Q: The target is a type II toxin-antitoxin system toxin of the RelE/ParE family: MNWNIEYSKRANDFIEEHGIRERVRESIKNFILKITGLNINIDVKKLKGEWAGYYRIRKGKIRIILNPSIESKSIFVDVVDFRGNVYK

The starting binder is a nanobody: QVQLVESGGGLVQPGGSLRLSCAASGFTFTSNYIRSMGWFRQAPGQGLEAVAAIQLKGGYTYYADSVKGRFTISRDNSKNTLYLQMNSLRAEDTAVYYCAASRSLRGYEPDYADYWGQGTLVTVSS

Co-folded model of the target and the binder:
């Protein structure tokens, strides 16, 4: 896969703080495979409103919010956190 | 390299108005590199507070409850400049105001801000 993946400052910090970079990379790889035509089952939702054009991916307790561009083969990862394990 | 320069601060009486400007360089508002920009403030002896933010694509805005209806965030893409129009100013609005830019849509949170200006002082006093 020749996709460029970039992270927000906070997303990158969260990944480093929790040592989850490979788990995040694997989730993004599966997302890329799905949006490029492979029939794979992942927990993904297209977001609306102020997040239009973004997707939320869940894998275990990890939540990823990202913005893909198929045309430029790029992904911007805006949010990485743990779903429901902290406050609202 | 990204730079943010605030201007427009000063002394104003309660009930008055000021317009803050933040001149940006090193990116354009339409490039989708910086995705949100905003204004934060810090009063003497207080923590940093988000005041207002705008998503550069789509124009979604955030306002702190304390400024809703009085402050308006806007930008001029041709001048690469962000604005904060502050009306009906109160003593509690006295603070150093900072312009911030974020690669994230969550630029109303300081942990998501990637670039900061040096600040401009606003004093609201009789």
């Amino acid at each position: 896969m020749n996709w460029n993946i970039e992270y927000s400052k906070r997303a990158n910090d969260f990944i480093e703080e929790h040592g989850i970079r490979e788990r995040v990379r694997e989730s993004i790889k599966n997302f890329i495979l799905k949006i490029t035509g492979l029939n794979i089952n992942i927990d993904v939702k297209k977001l609306k409103g102020e997040w239009a054009g973004y997707y939320r991916i869940r894998k275990g307790k990890i939540r990823i919010i990202l913005n893909p561009s198929i045309e430029s083969k790029s992904i911007f990862v805006d949010v990485v956190d743990f779903r429901g394990n902290v406050y609202k | 390299q990204v730079q943010l320069v605030e201007s427009g601060g000063g002394l104003v009486q309660p009930g008055g108005s000021l317009r803050l400007s933040c001149a940006a360089s090193g990116f354009t508002f339409t490039s989708n590199y910086i995705r949100s920009m905003g204004w934060f403030r810090q009063a003497p002896g207080q923590g940093l507070e988000a005041v207002a933010a705008i998503q550069l694509k789509g124009g979604y805005t955030y306002y702190a409850d304390s400024v809703k209806g009085r402050f308006t965030i806007s930008r001029d893409n041709s001048k690469n400049t962000l604005y904060l129009q502050m009306n009906s100013l109160r003593a509690e609005d006295t603070a150093v105001y900072y312009c911030a830019a974020s690669r994230s849509l969550r630029g109303y949170e300081p942990d998501y801000a990637d670039y900061w200006g040096q600040g401009t002082l606003v004093t609201v006093s009789s």

How does it sit on the toxin?

A: The structures are predictions, and every binding outcome is computed from them rather than measured. Numbering is sequential along each chain, not by an antibody scheme.

The binder's CDR3 makes most of the contacts. Its R103 forms a salt bridge with target E6, its S104 and L105 hydrogen-bond to target D78, its L105 and R106 lie against target W51, and its Y112 meets target R10. In CDR1, R35 rests on target F76, while Y60 in CDR2 covers target G49 and E50.

Q: Trial 1 changes the binder with Y60F and A113I. Y60 touches target G49 and E50, and A113 in CDR3 grazes target K9. What happens?

A: Predicted binding is improved, making this the running best. F60, lacking the hydroxyl, keeps only the E50 contact, and I113 still just grazes K9. These contacts don't explain the gain or single out either change.

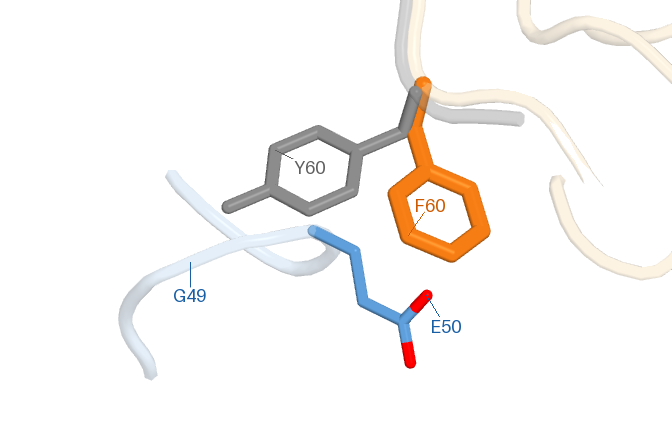
Y60F beside target G49 and E50, with the old side chain gray, the new one orange and target residues blue. Here and below, any dashes link polar atoms that lie close in one sampled model; the description keeps to bonds found in a majority of the models.

Q: Trial 2 is S104R, at the serine that hydrogen-bonds to target D78. How does it fare?

A: It is expected to reduce affinity sharply, and no reliable bound arrangement emerges. Arginine could pair with aspartate in principle, but it is probably too large for this spot.

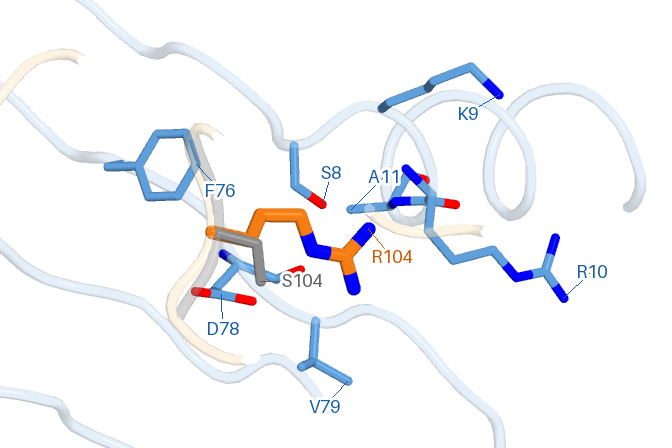
S104R overlaid on the earlier pose, near target R10, F76 and D78.

Q: Trial 3 pairs F60Y with R106F, where the old residues touch target E50 and W51, respectively. What follows?

A: Predicted binding is greatly reduced, and the binder's placement becomes uncertain. Since the starting design accommodates Y60, suspicion falls on the rigid ring at 106, though that change isn't isolated.

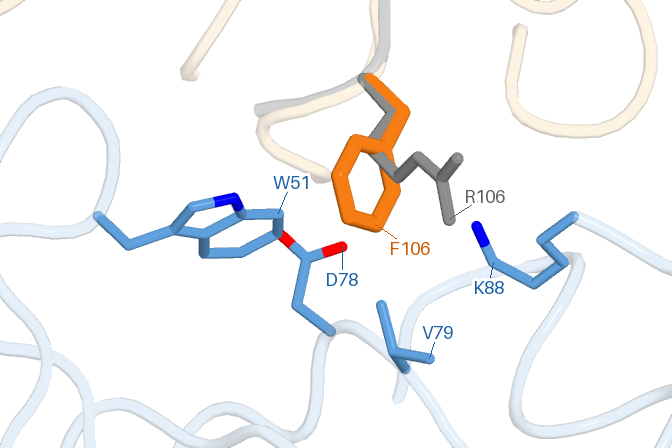
R106F overlaid on the earlier pose, near target W51, D78, V79 and K88.

Q: What about trial 4, T28S, at a CDR1 residue with no lasting target contact?

A: Predicted binding is essentially unchanged. Serine makes no lasting contact either, so the lost methyl group probably matters little. The running best keeps T28.

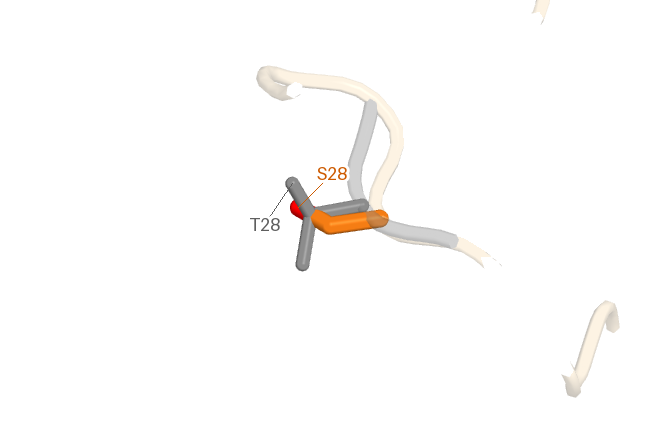
T28S, with no target residue close enough to draw.

Q: Trial 5 combines T28S with E109R and P110A in CDR3. None of the old residues steadily touches the target. What is the result?

A: The combination is expected to enhance affinity, and all three changes carry forward. The new residues make no steady contact themselves, but binder D111 gains a salt bridge with target R10. With T28S neutral alone, the CDR3 changes may be letting the loop position D111 better.

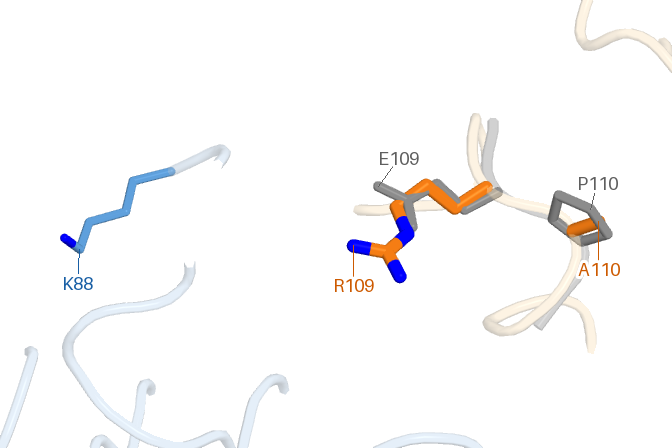
E109R and P110A, with target K88.

Q: Trial 6 makes S104D, replacing the serine bonded to target D78. What does that do?

A: Predicted binding is heavily reduced, with no dependable pose. Aspartate would put a negative charge beside D78. Given that arginine also fares badly, the site seems to suit a small, neutral hydrogen-bond donor.

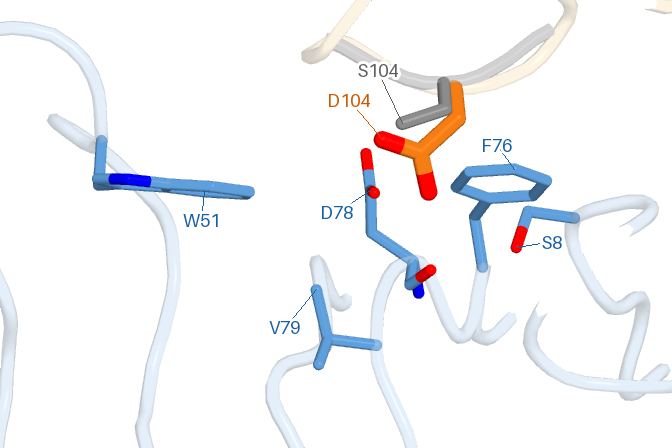
S104D overlaid on the earlier pose, near target W51, F76 and D78.

Q: In trial 7 the change is D111W. The aspartate lies against target R10 and forms a salt bridge with it. How does tryptophan compare?

A: It is expected to reduce affinity greatly. W111 still lies against R10, but the salt bridge is gone, suggesting that charge pairing matters more here than surface contact.

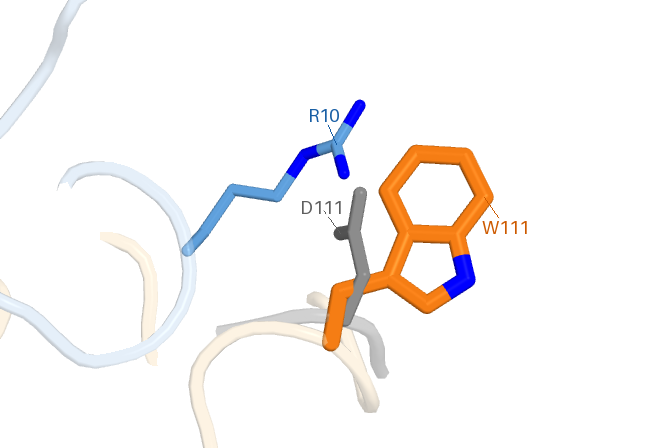
D111W beside target R10.

Q: Trial 8 brings R35Y, I113V and D114N. R35 rests on target F76, while I113 and D114 brush target K9. What comes of it?

A: Predicted binding is much reduced, and the binder has no convincing placement. Losing arginine's fit against the F76 ring could be responsible, but so could the other changes.

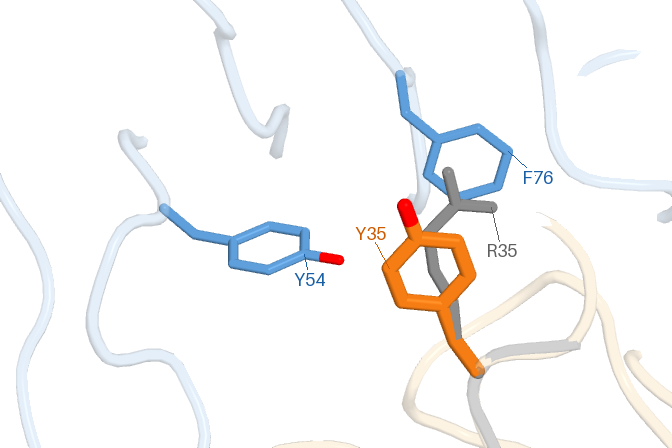
R35Y overlaid on the earlier pose, near target Y54 and F76.

Q: Trial 9 is R103Q with D111F. R103 pairs with target E6 and leans on target F76, and D111 pairs with target R10. What is predicted?

A: Together they are expected to reduce affinity severely. The pose is unresolved, but neither neutral replacement can form a salt bridge, which is a plausible cause.

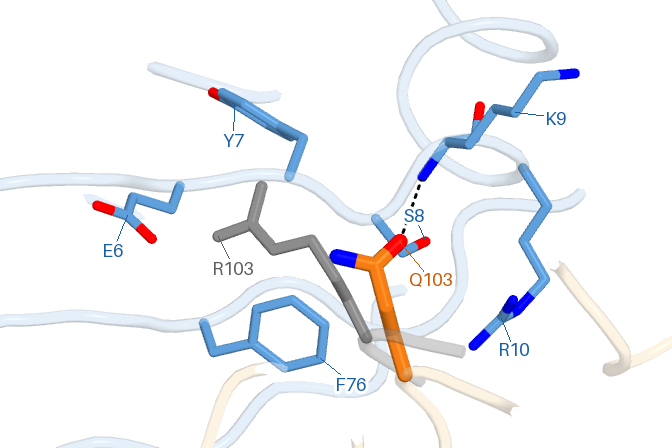
R103Q near target E6, S8, R10 and F76.

Q: Trial 10 makes F60Y, R106L and I113L. The old residues touch target E50, W51 and, lightly, K9, in that order. How does it go?

A: Predicted binding is about the same, so the running best stands. Y60 reaches target G49 as well as E50, L106 lies against W51, and L113 brushes K9. Leucine may substitute for arginine's hydrocarbon stem, implying that position 106 needn't be charged.

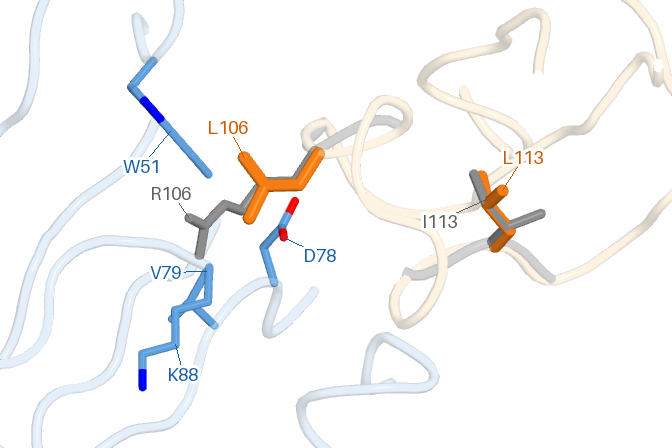
R106L and I113L, with target W51, D78, V79 and K88.

Q: Trial 11 combines R103H, at the contact with target E6 and F76, and R106G, at the contact with target W51. What happens?

A: Predicted binding is sharply reduced, leaving no trustworthy pose. Histidine, shorter and mostly neutral, probably cannot keep the E6 salt bridge, and glycine offers W51 no side chain. Either loss could account for it.

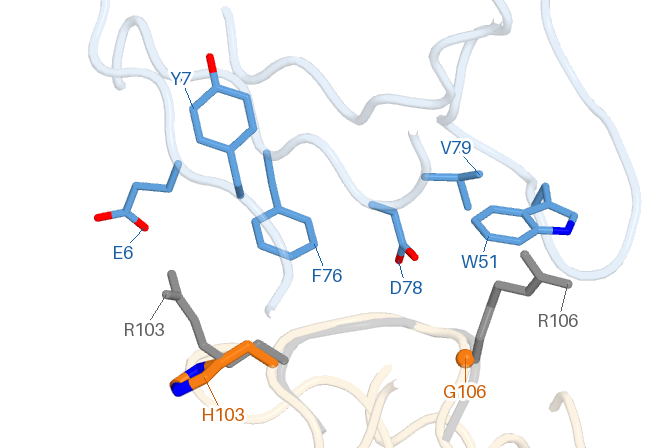
R103H and R106G overlaid on the earlier pose, near target E6, W51 and F76.

Q: And trial 12, R35Q with S104R, where R35 meets target F76 and S104 bonds to target D78?

A: This pair is expected to reduce affinity substantially, and its contacts can't be assigned reliably. S104R is damaging alone, so little can be inferred about R35Q.

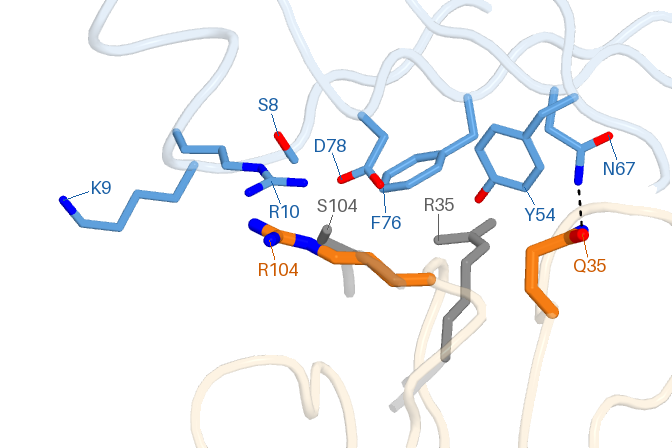
S104R and R35Q, with target Y54, N67, F76 and D78.

Q: Trial 13 introduces R103H, Y112D and D114W. R103 engages target E6 and F76, Y112 lies along target S8 and R10, and D114 skims target K9. What is the outcome?

A: Predicted binding is again greatly reduced, with no settled placement. Losing both the arginine's charge and the tyrosine's broad ring may be the reason, although the three effects can't be separated.

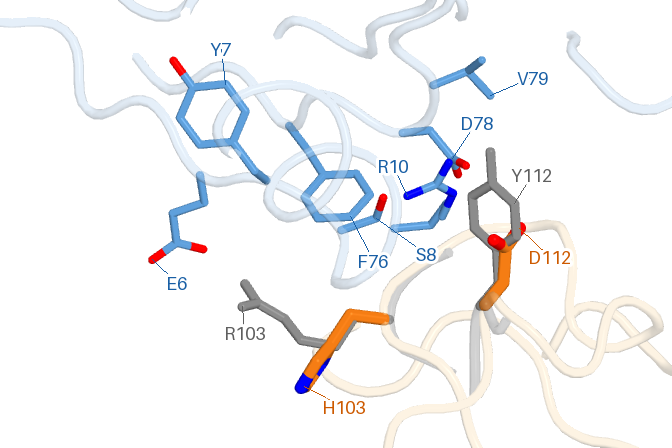
R103H and Y112D overlaid on the earlier pose, near target E6, S8, R10 and F76.

Q: Trial 14 is F60N, at the ring resting on target E50. How does asparagine do?

A: It is expected to reduce affinity by a wide margin, and the pose becomes unclear. A small polar amide probably cannot replace the flat surface that an aromatic ring presents to this target loop.

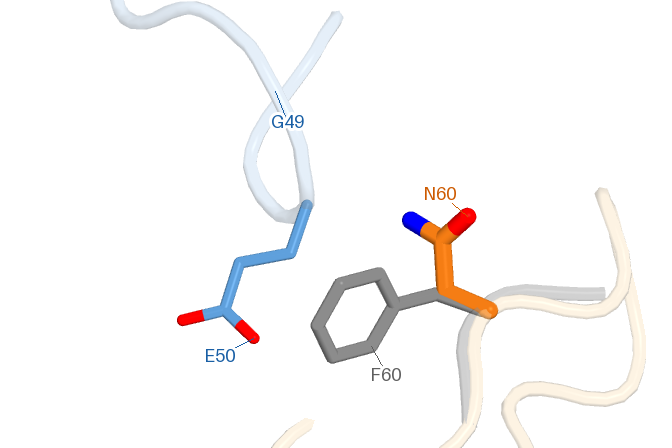
F60N overlaid on the earlier pose, near target G49 and E50.

Q: Trial 15 joins L105S and R106M. L105 nestles against target W51 and Y54, with its backbone bonded to target D78, and R106 also touches W51. What results?

A: Predicted binding is strongly reduced, without a credible pose. Since leucine is tolerated at 106, the likelier cause is serine removing the hydrophobic contact at 105, though M106 may contribute.

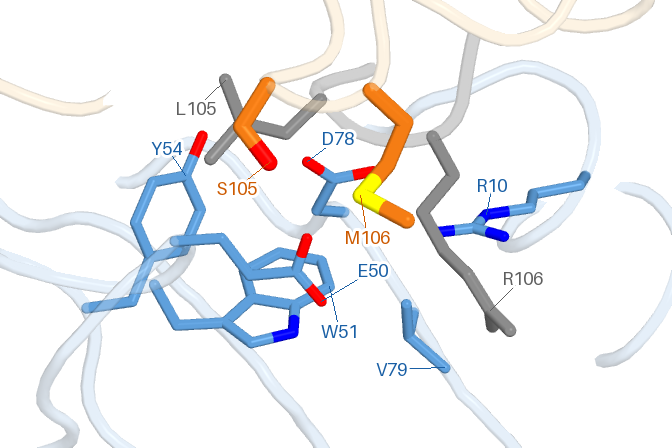
L105S and R106M near target W51, Y54 and D78.

Q: Trial 16 makes G58N, at a CDR2 glycine with no persistent target contact. What is the effect?

A: The change is expected to enhance affinity and joins the running best. N58 lightly touches target G49 and E50. It may extend the interface a little, but such faint contact is only a tentative explanation.

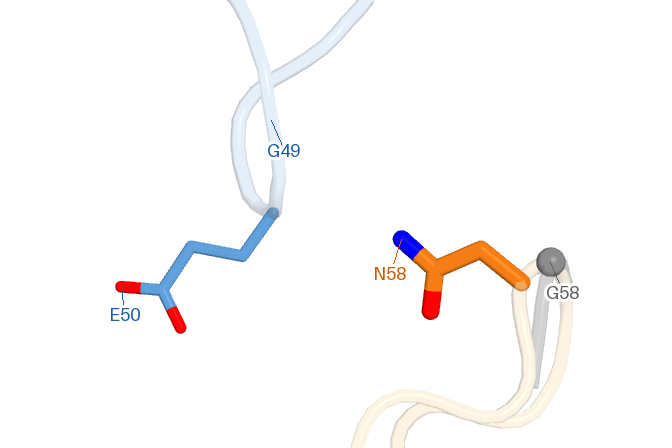
G58N beside target G49 and E50.

Q: Trial 17 is F60Y alone, at the phenylalanine touching target E50. How does it compare?

A: Predicted binding is effectively unchanged, so F60 stays. Tyrosine touches target G49 as well as E50, and either ring seems to serve. That hints that A113I contributed in trial 1, although the surrounding sequence now differs.

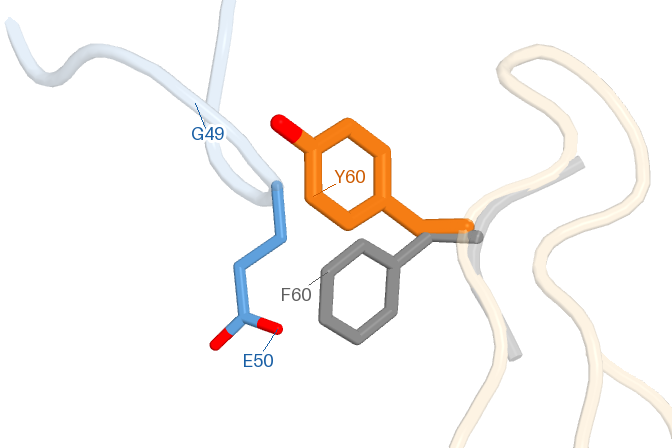
F60Y beside target G49 and E50.

Q: Which design is best overall?

A: It is the one from trial 16, carrying T28S, G58N, Y60F, E109R, P110A and A113I: QVQLVESGGGLVQPGGSLRLSCAASGFSFTSNYIRSMGWFRQAPGQGLEAVAAIQLKNGFTYYADSVKGRFTISRDNSKNTLYLQMNSLRAEDTAVYYCAASRSLRGYRADYIDYWGQGTLVTVSS

Its predicted binding is greatly improved over the start. The interface is modelled with confidence, even though binder R109 sits near the similarly charged target R10.

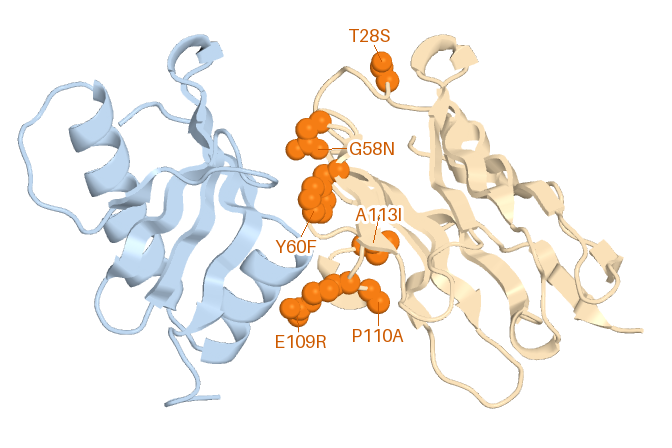
The final complex, with the target pale blue, the binder pale orange and side chains that differ from the start as orange spheres.

Q: What does this target want from a binder?

A: The predictions favor a CDR3 with complementary charges: R103 for target E6 and D111 for target R10. They also favor a small, neutral S104 for target D78, arginine or leucine at 106 against target W51, and an aromatic ring at 60 against target E50, with N58 nearby.

The best design also keeps L105 on target W51 and Y54, R35 on target F76, and Y112 along target S8 and R10, though the evidence for these comes from contacts and combined changes. The predictions argue against bulk or charge at 104, a small polar residue at 60, and giving up the salt bridges. They favor preserving the central contacts and adjusting the residues around them.